# A nanobody against ribosomal protein bL9

We begin with a nanobody that sits on bL9, a protein of the large ribosomal subunit, here from Chlamydiaceae. Every structure we will see is predicted, and every verdict on binding comes from those predictions, with nothing measured.

The target: MKPQLLLLEDVDGLGRSGDLVVAKPGYVRNYLLPKGKAVVASAGTLRLQAKLQEQRLLQAAADKEESLRLAETLRSLVLDFQVRVDSENNMYGSVTVNDIISVADQKGVVLTRKNFPRAHSGVKTLGKHVIGLKLKEGVTADLHLEVRADHEIAEQKELQSMEEQED

The starting design: QVQLQESGGGLVQPGGSLRLSCAASGFLRAKYEISWVRQAPGEGREWVSSISSWADNEWYADSVKGRFTIARDNVKNTLYLLMDSLKSDDTAVYYCAKLSMLKDPVGPDYWGQGTQVTVSS

Co-folded model of the target and the binder:
Amino acid sequence: MKPQLLLLEDVDGLGRSGDLVVAKPGYVRNYLLPKGKAVVASAGTLRLQAKLQEQRLLQAAADKEESLRLAETLRSLVLDFQVRVDSENNMYGSVTVNDIISVADQKGVVLTRKNFPRAHSGVKTLGKHVIGLKLKEGVTADLHLEVRADHEIAEQKELQSMEEQED
Amino acid sequence: QVQLQESGGGLVQPGGSLRLSCAASGFLRAKYEISWVRQAPGEGREWVSSISSWADNEWYADSVKGRFTIARDNVKNTLYLLMDSLKSDDTAVYYCAKLSMLKDPVGPDYWGQGTQVTVSS
């Protein structure tokens, strides 16, 4: 029977804090034990395991509630962007993920890069866009954006019955 | 700390070619979209070209389409502007810049020092 280790913190490729795991003897001897990332599982460590698992469950429940509140806020939110365009009304750059995060923050919504798809490099066209976000604890939400050209707004107002001097 | 440094400017005859370089450092992954902007004597700054962080999109002002090519080498963290068929009205100081596309940007723009390009007989 191979001895089990109790993880004291998350270890990539092995497990989360509070998990019982088995690992290669060299990895245990040279990394996990000396760096304080695990201890040998024993009757004396079962109370520590229970405490770590309880803390993890409490944190997960708090994170889930936070994510559900954020998802509800996002459901009623549309981020509006005015961007520079060329003479043919085309964007010549993007609204970056950092731009989106910053504008959301101005609206009181805290997002990070981890909420966005890894391949998403920004919004590169005008119009309405939807970005599927991943929140903590498996919660998902849609972020709604509207990207408008600066002078397209002025041209639209003029065409719709506004005088040319109106700004 | 973001730093941009241009090089490769000089004097060239009409119809000639130059390659400008921009060494970039301090960029986070999401800040890699970079532009070339020029300023002719007595004029405002004019956007020339932009390239996306993965070099999958390139944009050019109408005044330079077909003559200028933007490129990047993400291993060297270097941006290039290859200028062909140069005209006297291409004479300007050329800046490498990280700019927001937003009308009202939230964060600061970053500019290099500029490199002079002179096209004359």

Numbering runs sequentially along each chain, without an antibody scheme. The binder's Trp47, Trp59 and Met101 gather around target Tyr92, while Glu33 in CDR1 hydrogen-bonds to target Ser94. To one side, CDR2 meets target Ser121 and Lys124. To the other, CDR3 rests Leu102 on target Phe81 and Val95 and pairs Lys103 with target Asp150.

Each round edits the best design so far and is compared with it.

## Round 1

We change Ser53 to Glu in CDR2, and the design ranks higher. Serine has no lasting partner, whereas the longer, negative glutamate forms a salt bridge with target Arg113. That pairing probably explains the gain, though nearby contacts also change. Glu53 carries forward.

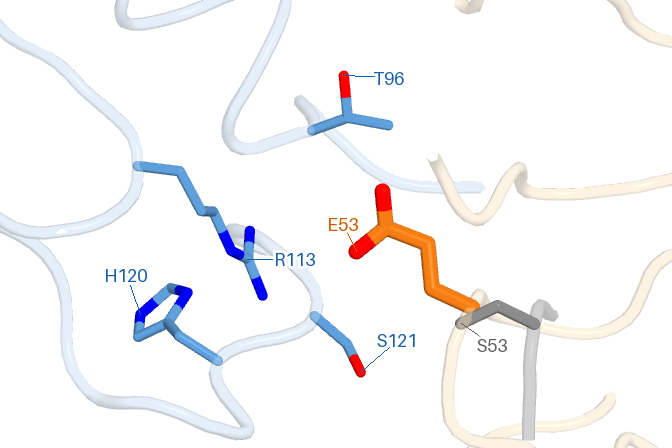
Ser53 to Glu, with the old side chain gray, the new one orange, and target residues, including Arg113, blue. The close-ups each come from a single predicted structure, whose polar contacts are dashed; a bond that most other predictions lack is treated as absent in the text.

## Round 2

Glu53 to Pro with Trp54 to Gly is expected to hurt. Proline only grazes target Thr96 and gives up the Arg113 bridge, while glycine loses tryptophan's packing against target Ala119 and Ser121. Either loss could matter, and we keep neither edit.

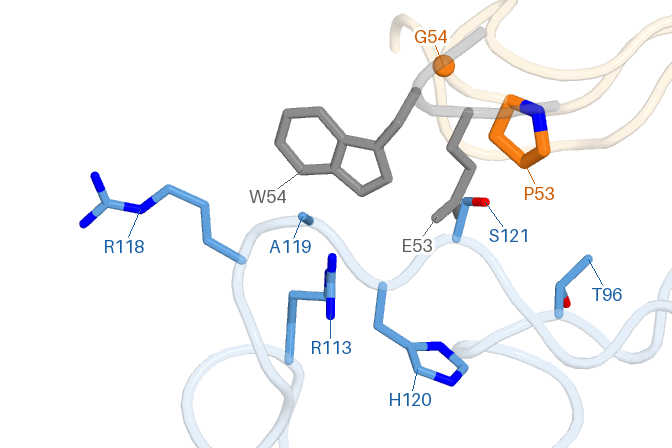
Glu53 to Pro and Trp54 to Gly near target Arg113, Ala119 and Ser121.

## Round 3

Ser50 to Asn in CDR2, with Gly107 to Asn in CDR3, is predicted to boost binding greatly. Ser50 only brushes target Tyr92, but Asn50 hydrogen-bonds to its backbone. Asn107 bonds to target Ser102, where glycine had no steady contact. Both amides seem to reach polar partners that smaller residues miss. We cannot divide the credit, and both carry forward.

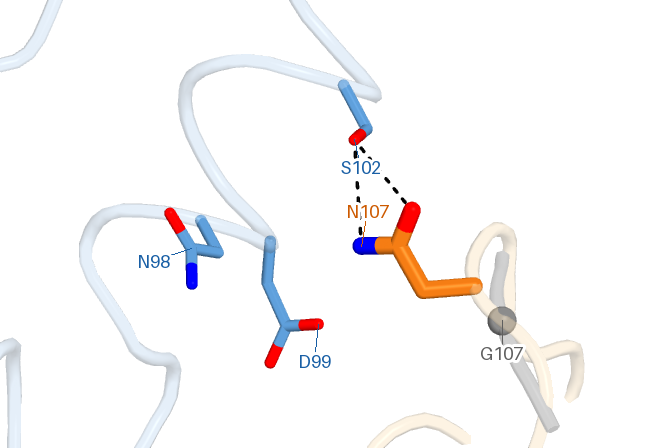
Gly107 to Asn beside target Asn98, Asp99 and Ser102.

## Round 4

Next come Ser52 to Ile and Asp56 to Tyr, both in CDR2, and the predicted effect is strongly negative. No reliable bound arrangement emerges. Ser52 ordinarily skims target Ser94, Ser121 and Lys124, so isoleucine may crowd them, and tyrosine lacks the charge that pairs Asp56 with target Lys124.

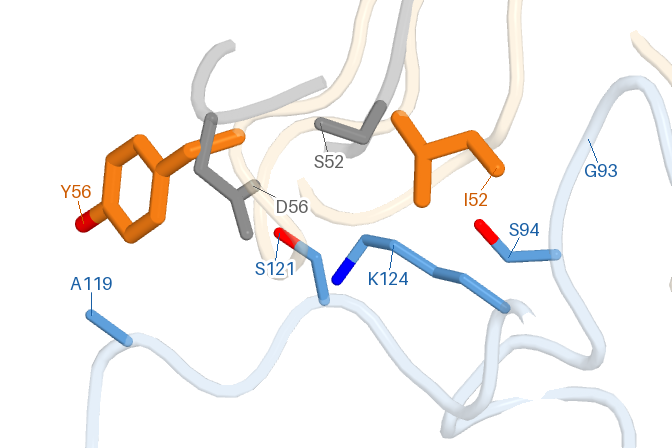
Ser52 to Ile and Asp56 to Tyr, laid onto the earlier pose near target Ser94, Ser121 and Lys124.

## Round 5

Glu33 to Gln with Ser52 to Arg ranks far lower, and the binder's placement becomes uncertain. Glu33 normally hydrogen-bonds to both backbone and side chain of target Ser94. A neutral amide may serve less well there, or arginine may be too large at 52.

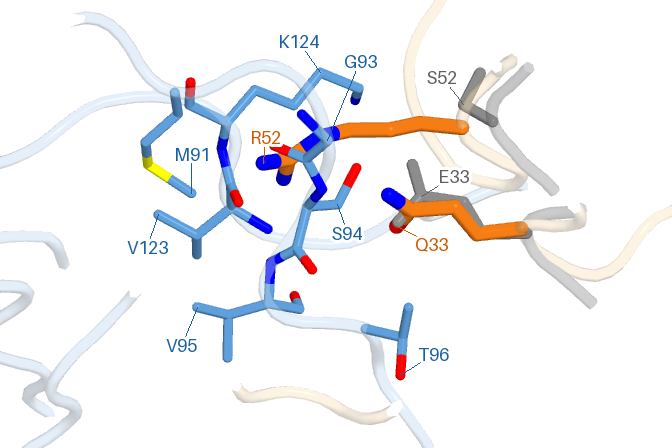
Glu33 to Gln and Ser52 to Arg, overlaid on the earlier pose near target Ser94 and Lys124.

## Round 6

Now Asp56 to Tyr comes alone, and the ranking is essentially unchanged. Packing against target Ser121 replaces a hydrogen bond to it and the salt bridge to target Lys124, apparently an even trade. This points to Ile52 as the likelier problem in round 4. We stay with Asp56.

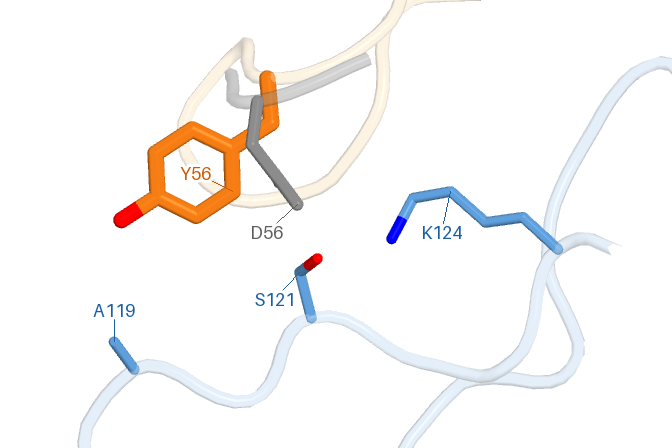
Asp56 to Tyr beside target Ala119, Ser121 and Lys124.

## Round 7

Asn57 to Arg with Lys103 to Glu is computed to be highly unfavorable, leaving no trustworthy complex to inspect. Arginine would put a positive charge where Asn57 rests on target Lys124, and glutamate a negative one by target Asp150. Repulsion at either site is plausible.

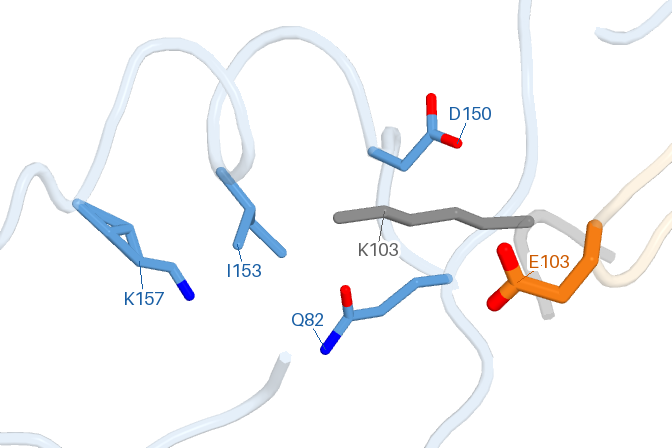
Lys103 to Glu near target Gln82, Asp150 and Lys157.

## Round 8

Tyr32 to Met in CDR1, with Asp109 to Glu in CDR3, is expected to help. Tyrosine only brushes target Asn98, and neither new residue touches the target steadily, so their contacts do not explain the result. The effect may be indirect, since binder Asn107 gains a hydrogen bond to target Asp99. Both edits join the best design so far.

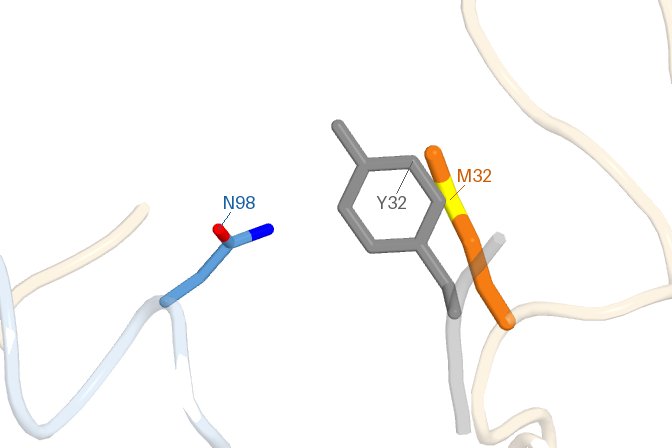
Tyr32 to Met near target Asn98.

## Round 9

Ser52 to Thr with Lys103 to Arg is predicted to diminish binding sharply, and no dependable pose remains. Both edits preserve chemical character, which suggests that shape matters. Threonine adds a methyl in close quarters, and arginine may fit poorly where lysine meets target Gln82 and Asp150.

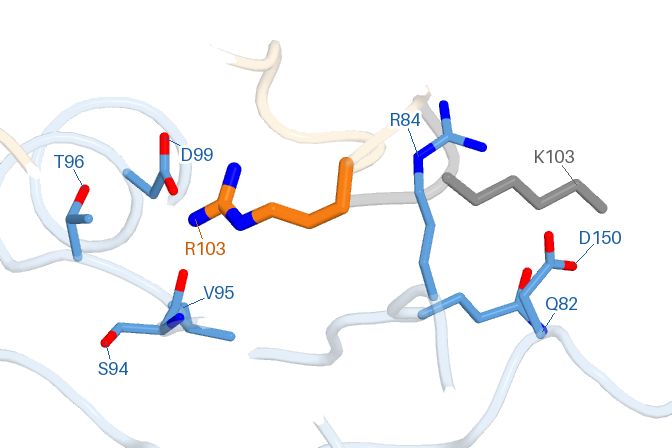
Lys103 to Arg, laid onto the earlier pose near target Gln82 and Asp150.

## Round 10

With Ser52 to Trp alone, the design ranks far lower and cannot be placed with confidence. This time we can attribute the result to one position. The gap that serine occupies among target Ser94, Ser121 and Lys124 probably has no room for an indole ring.

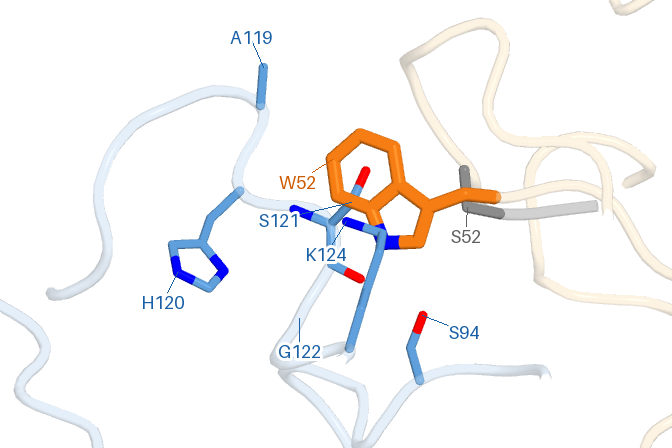
Ser52 to Trp, overlaid on the earlier pose among target Ser94, Ser121 and Lys124.

## Round 11

We change the binder's Leu102 to Ser, and the predicted effect is strongly negative, with no convincing complex. Leucine lies against target Phe81, Val95 and Asp99. A small polar side chain presumably cannot cover this largely hydrophobic patch, so leucine looks like an anchor.

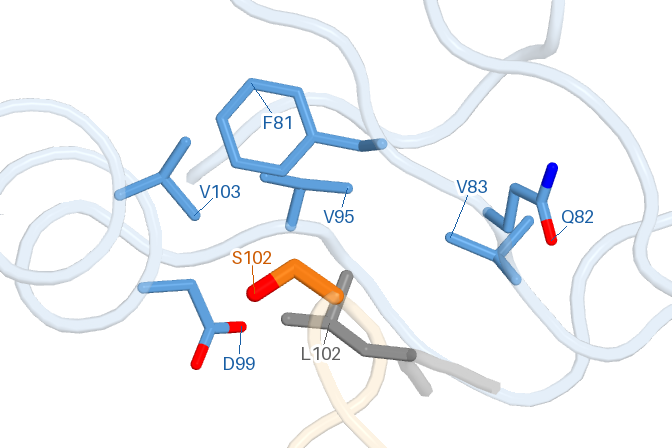
Leu102 to Ser beside target Phe81, Val95 and Asp99.

## Round 12

Asn50 to Leu with Asn107 to Ser is expected to hurt considerably. Leucine presses on target Gly93 and Lys124, but its side chain cannot hydrogen-bond to the Tyr92 backbone. Serine loses asparagine's bonds to target Asn98, Asp99 and Ser102. The whole binder shifts, suggesting that one or both amides help position it.

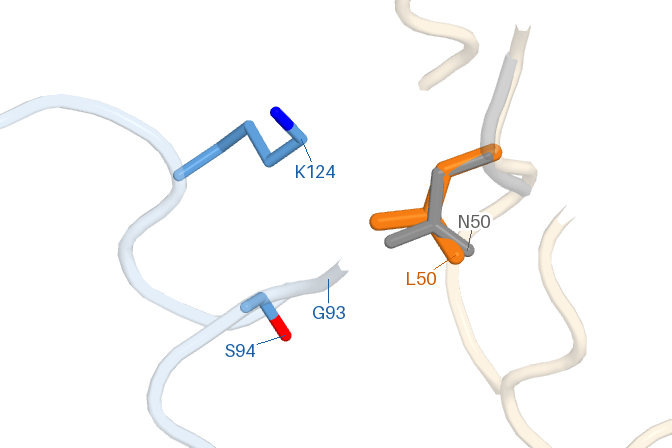
Asn50 to Leu near target Gly93 and Lys124, with the old binder laid onto the new pose.

## Round 13

Glu53 to Arg with Met101 to Asn is computed to be unfavorable. Target Arg113 now faces a like charge in place of its salt-bridge partner. Binder Asn101 keeps the backbone bond with target Arg84 and adds another hydrogen bond, but loses methionine's packing on target Arg84, Tyr92 and Ser94. Both changes may contribute.

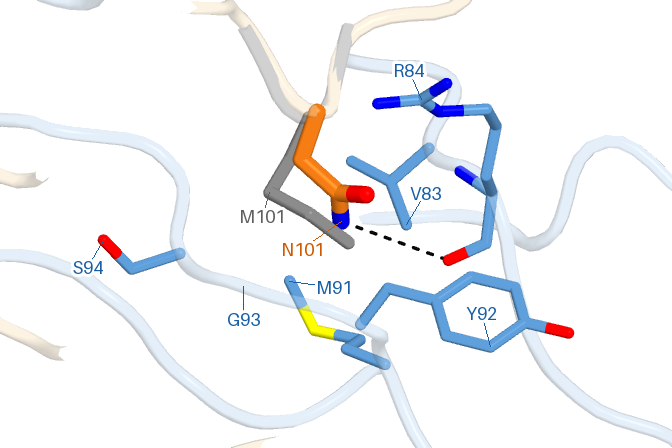
Met101 to Asn among target Arg84, Tyr92 and Gly93.

## Round 14

Trp54 to Leu with Trp59 to Gln ranks much lower. Leucine keeps contact with target Ser121 but loses Ala119. Glutamine merely skims the target's Tyr92 loop, where tryptophan spanned Tyr92, Gly93 and Lys124. The bridge to target Arg113 also disappears. The broad rings likely fill space that these replacements cannot.

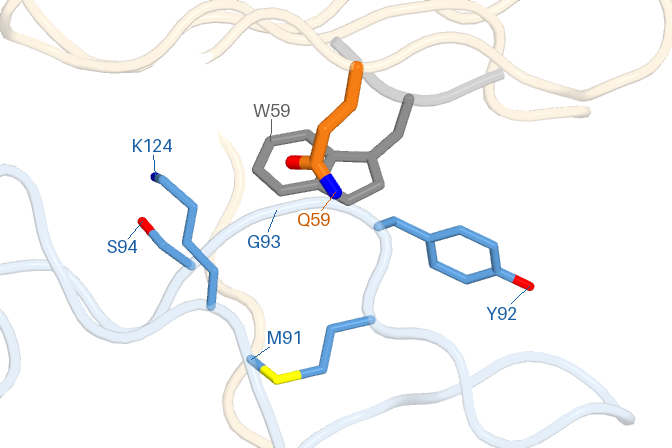
Trp59 to Gln beside target Tyr92, Gly93 and Lys124.

## Round 15

Asn50 to Tyr with Trp59 to Val is predicted to diminish binding greatly. Tyrosine trades the hydrogen bond to the target's Tyr92 backbone for packing, and valine reaches only Tyr92. Binder Glu33 loses packing and Glu53 its bridge. A ring at 50 apparently does not make up for removing one at 59.

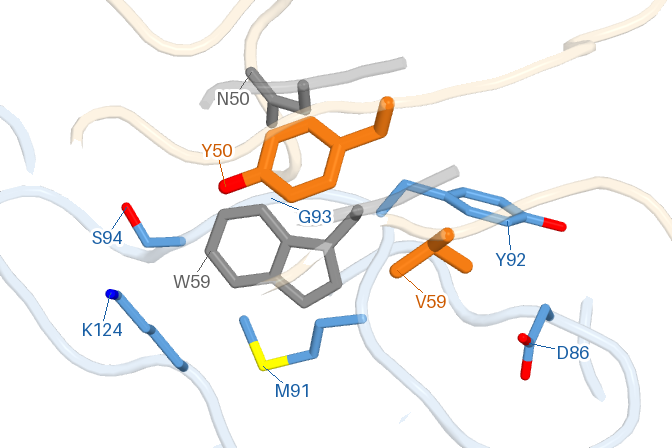
Asn50 to Tyr and Trp59 to Val around target Tyr92 and Gly93.

## Round 16

For Asn57 to Asp with Lys103 to Asn, the predicted effect is large and negative. Asp57 adds a salt bridge to target Lys124, but Asn103 lets go of target Gln82 and Asp150, and binder Val106 loses its packing on the target helix. The loosening of CDR3 seems to outweigh the new charge pair.

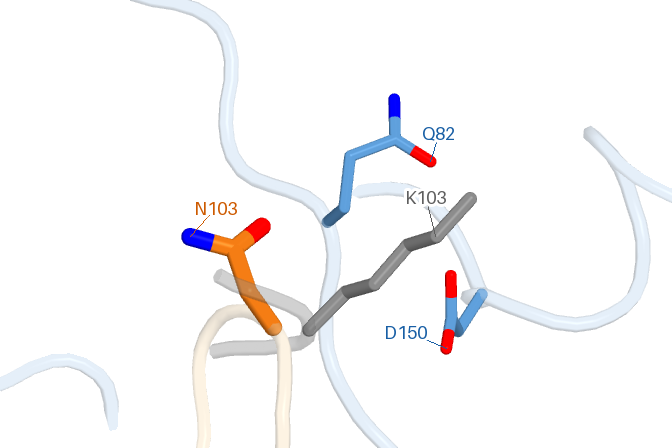
Lys103 to Asn near target Gln82 and Asp150.

## Round 17

Glu33 to Asp with Asn50 to Leu is computed to be very unfavorable, and the pose is unresolved. Aspartate keeps the charge but may fall short of target Ser94, while leucine again removes the amide that bonds to the target's Tyr92 backbone.

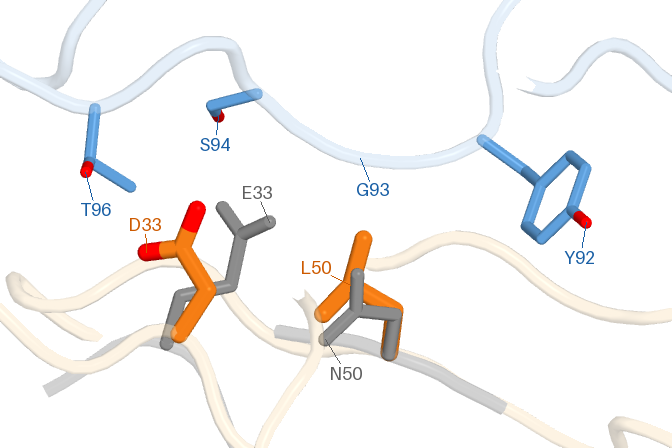
Glu33 to Asp and Asn50 to Leu, laid onto the earlier pose near target Tyr92 and Ser94.

## Round 18

Asn50 to Ile with Asp56 to Thr ranks far lower. Isoleucine exchanges the hydrogen bond to target Tyr92 for packing, threonine holds target Lys124 by a hydrogen bond in place of a salt bridge, and the bridge to target Arg113 goes. Since position 56 tolerated tyrosine, Ile50 is the likelier cause.

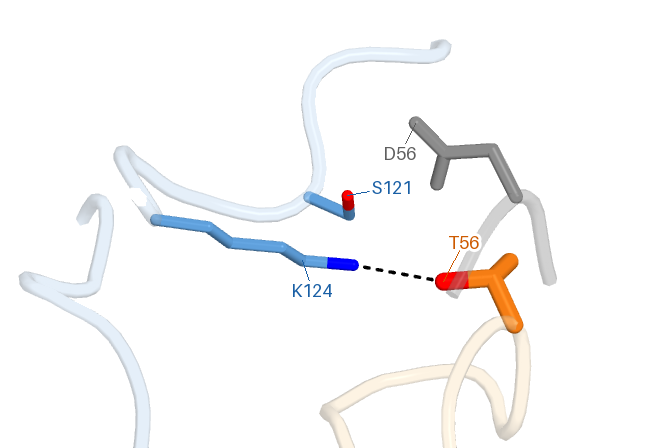
Asp56 to Thr beside target Ser121 and Lys124.

## What this target wants

The best design overall comes from round 8 and ranks far higher than the start. It carries Met32, Asn50, Glu53, Asn107 and Glu109, and its interface is predicted with confidence.

Its sequence: QVQLQESGGGLVQPGGSLRLSCAASGFLRAKMEISWVRQAPGEGREWVSNISEWADNEWYADSVKGRFTIARDNVKNTLYLLMDSLKSDDTAVYYCAKLSMLKDPVNPEYWGQGTQVTVSS

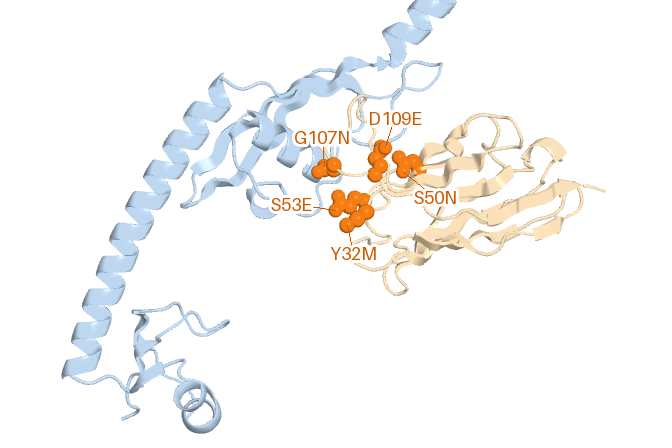
The final complex, with the target pale blue, the binder pale orange, and side chains that differ from the start as orange spheres.

The predictions favor a binder that surrounds the target loop from Tyr92 to Ser94 with large side chains, Trp47, Trp59 and Met101, and meets its backbone with Glu33 and Asn50. They favor hydrophobic Leu102 over target Phe81 and Val95, broad Trp54 against target Ala119 and Ser121, and polar Asn107 along the target helix. Charges should be complementary, with Glu53 facing target Arg113 and Lys103 facing target Asp150. Position 56 appears more forgiving.

They argue against enlarging binder Ser52, making Leu102 small and polar, putting hydrophobic bulk at 50, shrinking the CDR2 tryptophans, or reversing the charges at 53 and 103. Single edits support the advice for positions 52, 53 and 102, while the preferences drawn from paired edits remain more tentative.